Biochemist: This site on the N-terminal domain of a gammaproteobacterial formamidopyrimidine-DNA glycosylase mixes aromatic rings, prolines and leucines with charged groups. How does a nanobody cover the greasy parts without stranding a charge away from water?

The target is: MPELPEVETTRRGVEPHVKDQRVKRLLVREGRLRWPIPPDLPGLLQGQRIERVERRAKYLLFHTAAGALLVHLGMSGSLRLVPPSQQPARHDHFDIELAGGNVLRYNDPRRFGCCLWVAHGESHALLENLGP

The starting nanobody is: QVQLQESGGGLVQAGGSLRLSCAASAAISRFYAMGWYRQAPGKERAAAAAATSGGTTYAADSVKGRFTISRDNAKNTVYLQMNSLKPEDTAVYYCAALRITYDAEYYWGQGTQVTVSS

Predicted structure:
Amino acid sequence: MPELPEVETTRRGVEPHVKDQRVKRLLVREGRLRWPIPPDLPGLLQGQRIERVERRAKYLLFHTAAGALLVHLGMSGSLRLVPPSQQPARHDHFDIELAGGNVLRYNDPRRFGCCLWVAHGESHALLENLGP
Amino acid sequence: QVQLQESGGGLVQAGGSLRLSCAASAAISRFYAMGWYRQAPGKERAAAAAATSGGTTYAADSVKGRFTISRDNAKNTVYLQMNSLKPEDTAVYYCAALRITYDAEYYWGQGTQVTVSS
Repeated sequence: MPELPEVETTRRGVEPHVKDQRVKRLLVREGRLRWPIPPDLPGLLQGQRIERVERRAKYLLFHTAAGALLVHLGMSGSLRLVPPSQQPARHDHFDIELAGGNVLRYNDPRRFGCCLWVAHGESHALLENLGP
Repeated sequence: QVQLQESGGGLVQAGGSLRLSCAASAAISRFYAMGWYRQAPGKERAAAAAATSGGTTYAADSVKGRFTISRDNAKNTVYLQMNSLKPEDTAVYYCAALRITYDAEYYWGQGTQVTVSS
């Protein structure tokens, strides 16, 4: 089960490869997580530049000028950089395809994670109670 | 500690309408999203409709155009307007909420039965 140290390790491993990259596409293969991935999320994220990757509590926040993509790994989730030639496996729910060519791939066999959008104007109200 | 209380379920003829209500014991502005799941006989519980606090809505393909979700922050209540009901909409409907805390927190109501007769 990913805990704070594992989530921070993920943040550190991912950020150098995604920072300042534009999202080419969010590809959702399976949107049925515990809470459904919002169906408008691919359109909101496409073309956005990822400015930084933050961790707050057990969430990863991929910040853009328009808002943040919020990812929680749940009980069994993982988020890895893969080359575009790597075929998806079972439980690879979504990919973030980056302009630089790499793919950030989310796998979650138990489907307890989340993939959500937080608009810039809403981040204070929704995230104010998150700890470090 | 957050409690969700559903109301408005019942028996209705096909083609009819029902409005479900879900009252929360805390300000619904604190939730990232609220919505409705349903469990039909012999099936797994599945999301029917949901709305984020930012106004983004989700609806399952089977209910698009017929179900409308809305929020009333002043009353801490979420509504599901169900129109053009079909027998396959028969299910227990559960109010659900997602709060962004240390771990994603999911809150569930007790469920309300909706039965659509032909």

Structural biologist: We have only predictions to go on: every structure and binding outcome here is computed, not measured. Numbering runs sequentially along each chain, not by an antibody scheme. Each variant is compared with the reference, the best design so far.

Biochemist: Tell me plainly whether Y32D helps or harms binding.

Structural biologist: It harms predicted binding badly. The binder's Y32, in CDR1, lies against target L116, W117 and L126 and hydrogen-bonds to the W117 backbone. With aspartate, no reliable complex emerges, probably because a short, charged side chain suits that hydrophobic patch poorly.

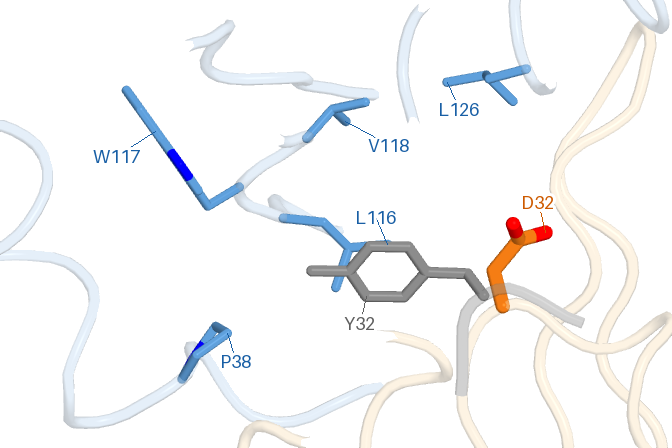
Y32D near target L116, W117 and L126, with the old side chain gray, the new one orange and target residues blue. Throughout, dashed lines are the polar contacts of just the one model drawn; the text goes by what most predictions agree on, which may be fewer bonds.

Biochemist: True or false: Y32R+S53N makes the nanobody a weaker binder.

Structural biologist: True, it is predicted to be far weaker, with no dependable placement. The binder's S53, in CDR2, only grazes target E122 and L126, so I suspect the loss of tyrosine packing, though the two changes aren't separated.

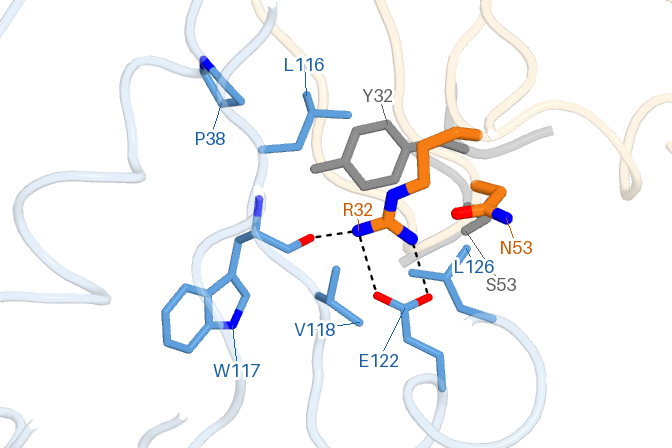
Y32R+S53N beside target L116, W117, E122 and L126.

Biochemist: Does binding rise after G54P+D103E?

Structural biologist: No, predicted binding falls. In CDR3, glutamate keeps aspartate's salt bridge to target K58 and hydrogen bond to H72. In CDR2, proline rests against target E122 but loses glycine's backbone hydrogen bond to it, and binder T56 loses its bond to target D40. Proline, rigid and lacking an amide hydrogen, is the likelier cause.

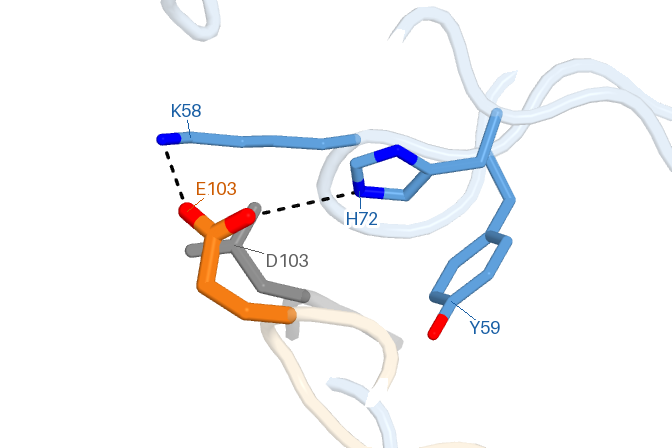
D103E with target K58, Y59 and H72.

Biochemist: True or false: A104P would cost some binding.

Structural biologist: False; it gains predicted binding and becomes the reference. This CDR3 alanine makes a backbone hydrogen bond to target Y59, whereas proline fits against both Y59 and H72. Its ring plausibly adds contact surface while steadying the loop.

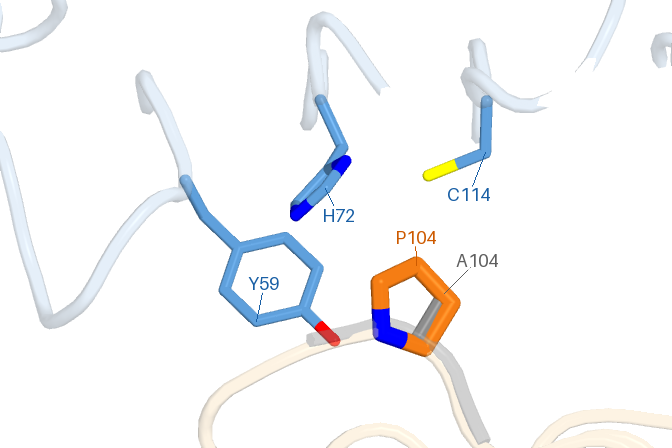
A104P beside target Y59, H72 and C114.

Biochemist: What does P104G then do to binding?

Structural biologist: It weakens modelled binding. Glycine hardly reaches target Y59, and neighbouring binder D103 loses hydrogen bonds to target Y59 and H72. That supports the idea that proline both fills space and holds the loop in shape, so P104 stays.

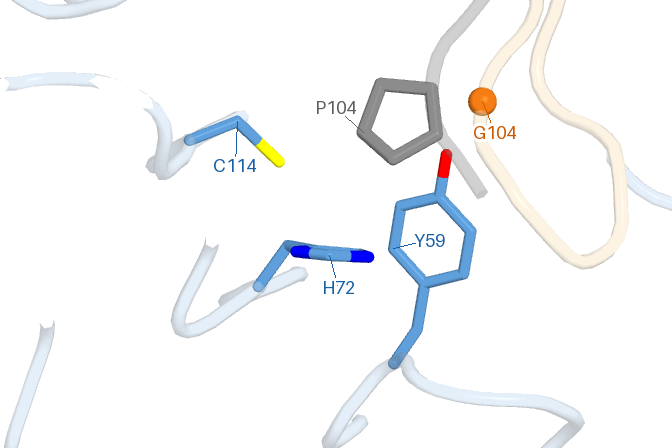
P104G beside target Y59, H72 and C114.

Biochemist: Does L98M+Y102L help or harm?

Structural biologist: Neither, really, in the prediction, so the reference stands. Both sit in CDR3. Methionine keeps leucine's contact with target W35 and adds L116, while leucine at 102 gives up tyrosine's packing against target L4, A57 and K58. Framework contacts with target R34 and P36 also go. Gains and losses may cancel.

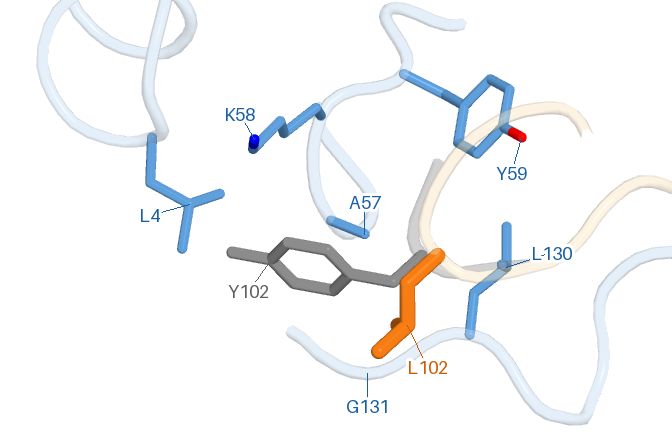
Y102L near target L4, A57 and K58.

Biochemist: True or false: Y32I+G54K makes a weaker binder.

Structural biologist: False; computed binding barely shifts, and the pair isn't kept. Isoleucine still covers target L116 and L126 but loses W117. Lysine trades the backbone bond to target E122 for packing against A119 and E122, and binder S53 gains a hydrogen bond to E122. Nonpolar bulk at 32 may suffice, or CDR2 may compensate.

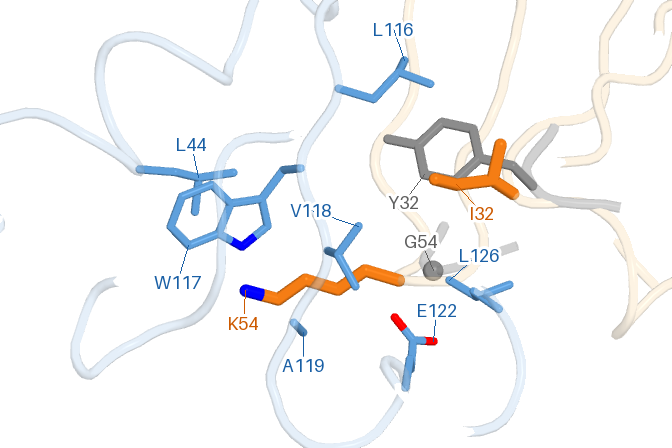
Y32I+G54K among target L116, W117, A119, E122 and L126.

Biochemist: Does binding rise after L98I?

Structural biologist: No, it is predicted to stay flat, and leucine remains. Either isomer leans on target W35, suggesting that this contact needs a hydrophobic side chain but is indifferent to where it branches.

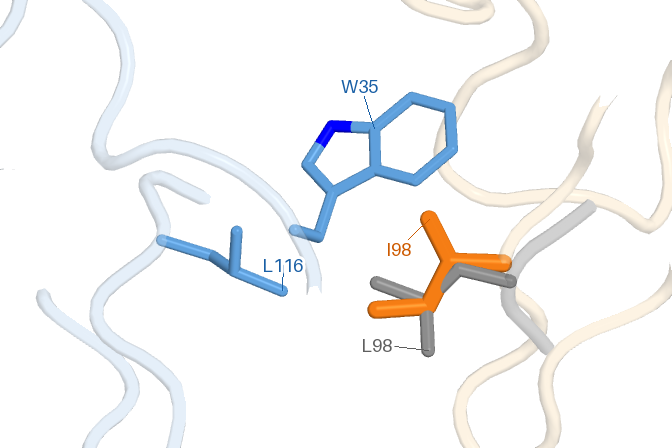
L98I with target W35 and L116.

Biochemist: True or false: T57I+I100L would cost some binding.

Structural biologist: False; modelled binding improves, making this the reference. In CDR2, threonine has no consistent contact and isoleucine just brushes target P39. In CDR3, residue 100 shifts from target Y59, L70, L127 and L130 to L116. Binder T56 also gains contact with target P38, and binder P104 with target C114. The loops may seat better, but neither change can take sole credit.

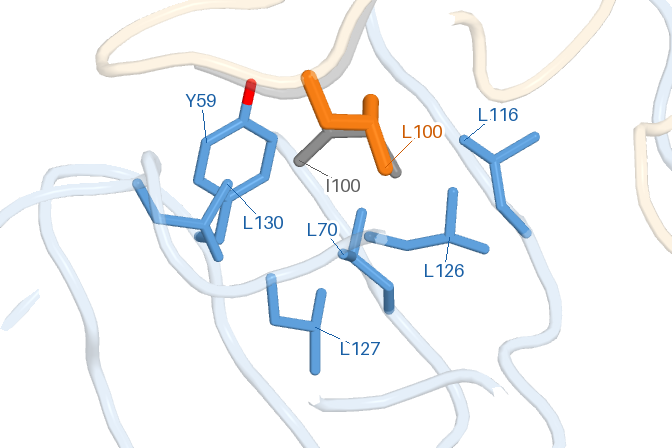
I100L among target Y59, L70, L116, L127 and L130.

Biochemist: What does A33I+G54D do to binding?

Structural biologist: It greatly weakens predicted binding, leaving no trustworthy arrangement. In the reference, CDR1's A33 touches target W35 and the binder's G54 backbone bonds to target E122. Isoleucine might crowd the tryptophan, aspartate might repel the glutamate, or both.

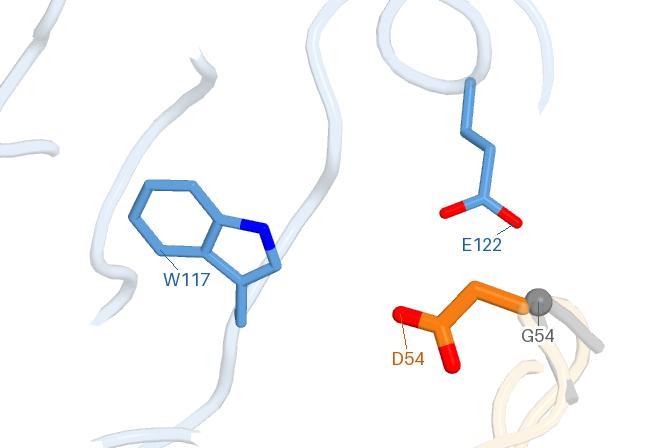
G54D near target W117 and E122, with the variant laid onto the reference's pose.

Biochemist: Tell me plainly whether T101S helps or harms.

Structural biologist: Neither, really, as modelled, so threonine stays. This CDR3 residue bonds to target Y59 through its backbone, which serine does too. Some packing shifts elsewhere, but the methyl group appears dispensable.

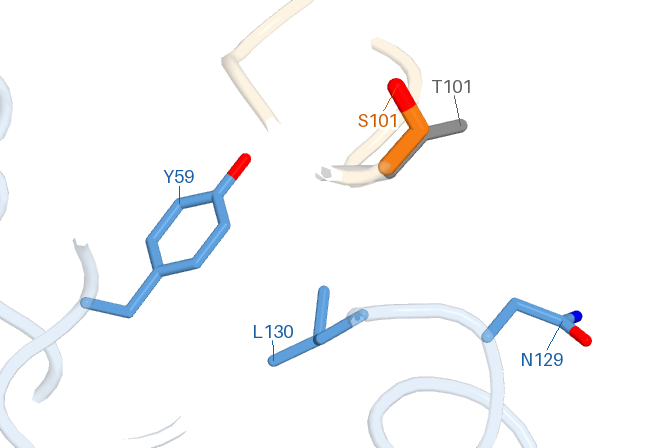
T101S near target Y59, N129 and L130.

Biochemist: True or false: G35D makes a weaker binder.

Structural biologist: True, far weaker in the prediction. The binder's G35, in CDR1, scarcely meets target W35. Aspartate presses against that ring, while framework Y37 loses its hold on target W35 and the R34 backbone, and framework A47 leaves target P36. The new contact probably buries a charge and displaces useful neighbours.

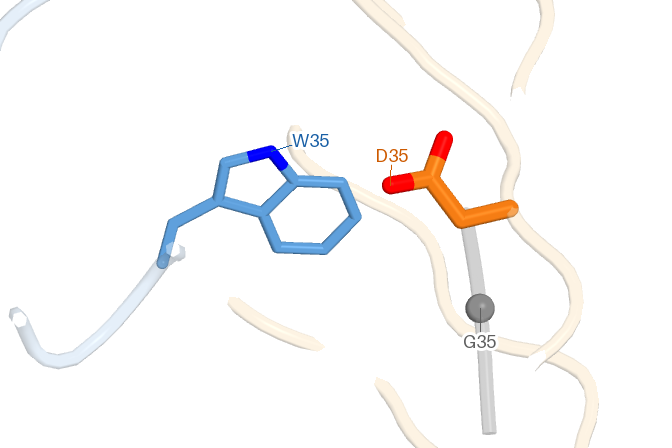
Binder change G35D beside target W35.

Biochemist: Does binding rise after L100N?

Structural biologist: No, predicted binding falls steeply, and the nanobody can't be placed with confidence. Leucine sits against target L116 in a leucine-rich patch. Asparagine is similar in size, so the likely trouble is a polar amide shedding water without finding hydrogen-bond partners.

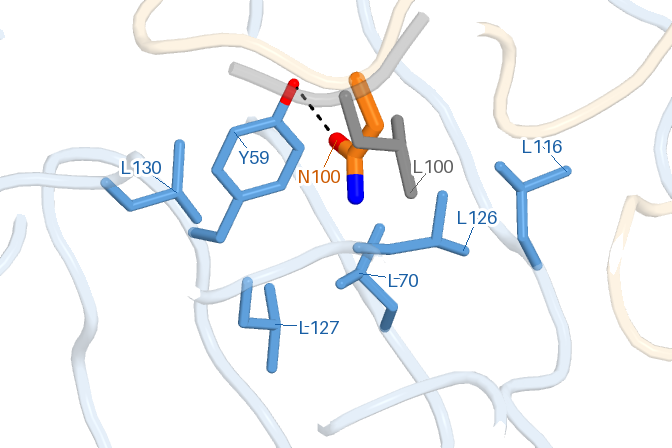
L100N among target Y59, L70, L116 and L126.

Biochemist: True or false: Y32W+A50K would cost some binding.

Structural biologist: True, much of the computed binding is lost. Tryptophan keeps target L116 but drops W117 and L126. In CDR2, lysine loses alanine's close fit against target W35, and binder Y37's bond to target R34 disappears. Either larger side chain could be disturbing the fit.

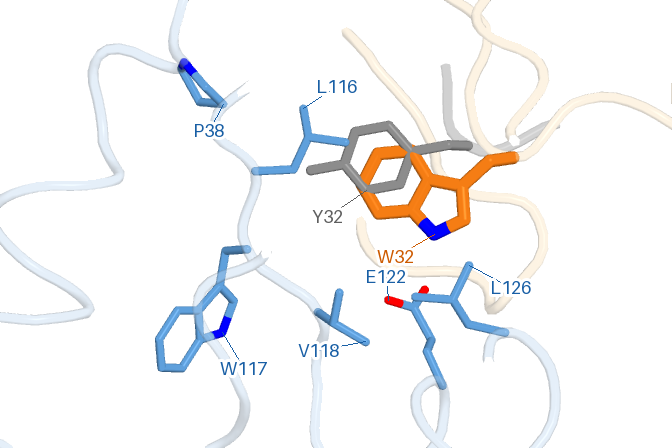
Y32W near target L116, W117 and L126.

Biochemist: What does A33W+I57L do to binding?

Structural biologist: It sharply weakens modelled binding. Tryptophan, like alanine, contacts target W35, and leucine reaches target P38. However, binder G54 and T56 lose their hydrogen bonds to target E122 and D40. I suspect bulk at 33 levers CDR2 away, which fits the A33I variant, though neither isolates that position.

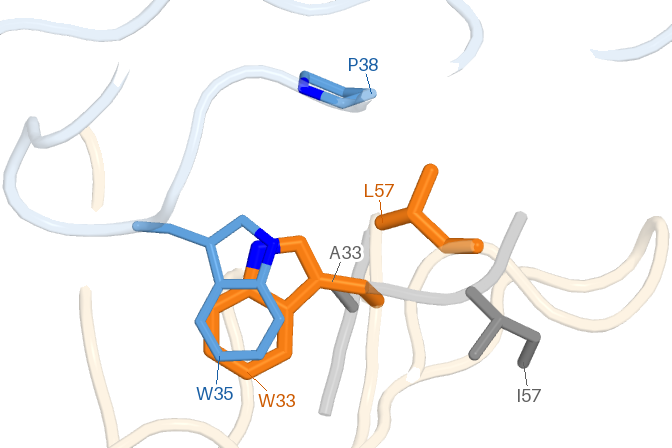
A33W+I57L with target W35 and P38.

Biochemist: Does Y58M+L100W help or harm?

Structural biologist: It harms predicted binding severely, and no convincing complex remains. In the reference, CDR2's Y58 rests on target P36 and binder L100 on target L116. Methionine removes a ring suited to proline, while tryptophan may be too large for the leucine patch. Their effects can't be separated.

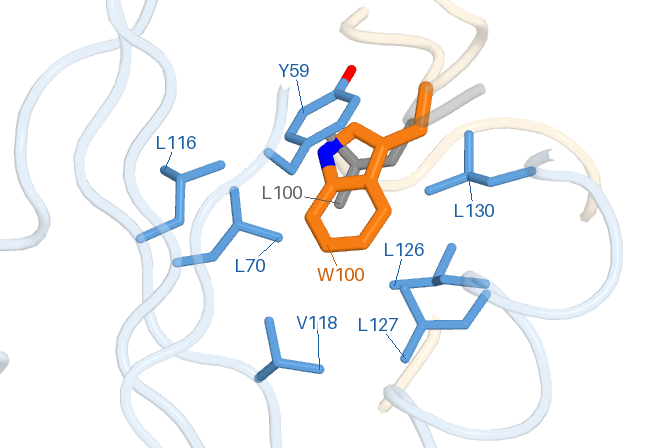
L100W among target Y59, L70, L116 and L130.

Biochemist: True or false: M34Q+T56I makes a weaker binder.

Structural biologist: True, it is expected to be weaker. Binder T56 lies along target P38, P39 and D40 and hydrogen-bonds to D40; isoleucine, lacking a hydroxyl, makes no lasting contact. CDR1's residue 34 only skims target W35 either way, yet binder Y37 and A96 lose that ring, so glutamine may contribute indirectly.

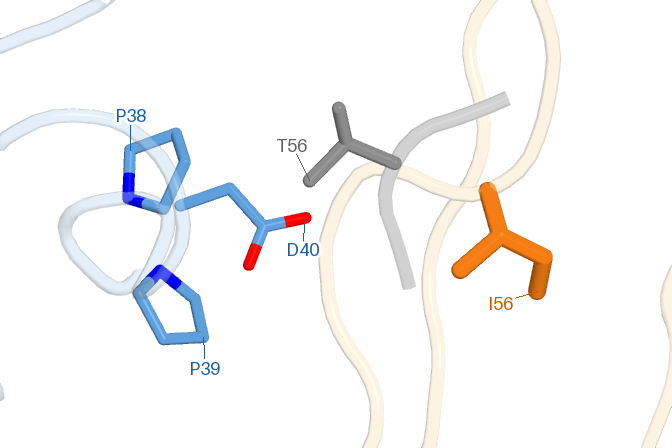
T56I beside target P38, P39 and D40.

Biochemist: Does binding rise after G54Y+T56S?

Structural biologist: Yes, predicted binding rises, and this becomes the reference. Tyrosine gives up glycine's backbone bond to target E122, but covers target L44, W117 and A119 and hydrogen-bonds to D40. Serine keeps threonine's bond to D40 without its packing. The added aromatic surface is a plausible cause, although the changes come together.

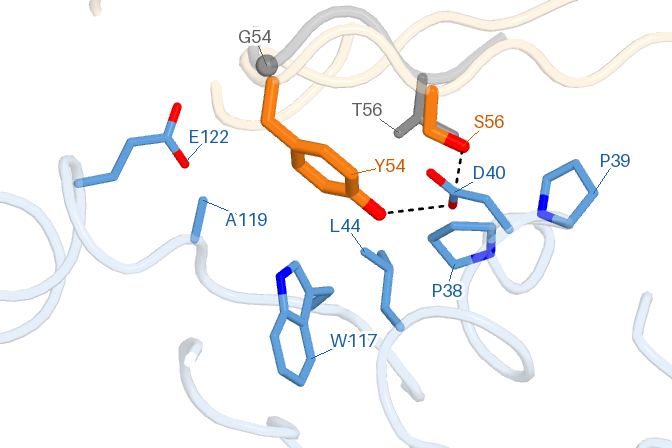
G54Y+T56S among target D40, L44, W117, A119 and E122.

Biochemist: Which design is best overall?

Structural biologist: That one, carrying G54Y+T56S+T57I+I100L+A104P. It is predicted to bind far better than the start, with a confidently modelled interface.

Its sequence is: QVQLQESGGGLVQAGGSLRLSCAASAAISRFYAMGWYRQAPGKERAAAAAATSYGSIYAADSVKGRFTISRDNAKNTVYLQMNSLKPEDTAVYYCAALRLTYDPEYYWGQGTQVTVSS

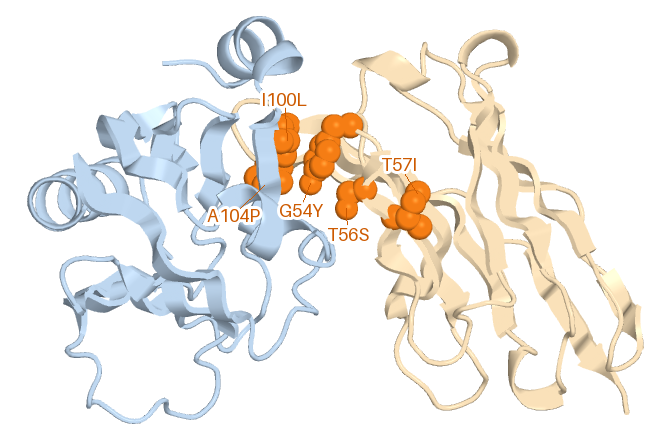
The whole final complex, with the target pale blue, the binder pale orange and side chains that differ from the start as orange spheres.

Biochemist: So what does this target want from a binder?

Structural biologist: The predictions favor a close, uncharged enclosure for target W35: small residues at binder positions 33, 35 and 50, with Y37, A96, Y106 and an aliphatic residue at 98 completing it. Alongside, binder A47 and Y58 cover target P36. The patch around target L116 prefers tyrosine or perhaps isoleucine at binder position 32, and a medium-sized hydrophobic residue such as leucine at 100.

In CDR2, they favor tyrosine at 54 together with a small hydroxyl side chain at 56, both bonding to target D40. In CDR3, they favor proline at 104 against target Y59 and H72, beside an acidic residue at 103 that pairs with target K58. Binder position 101 works through its backbone and accepts serine or threonine.

They argue against charge at binder positions 32 and 35, a polar side chain at 100 and glycine at 104. Less certainly, because the evidence comes from paired changes, they also discourage bulk at 33 or 50, proline or aspartate at 54, tryptophan at 100 and losing the hydroxyl at 56.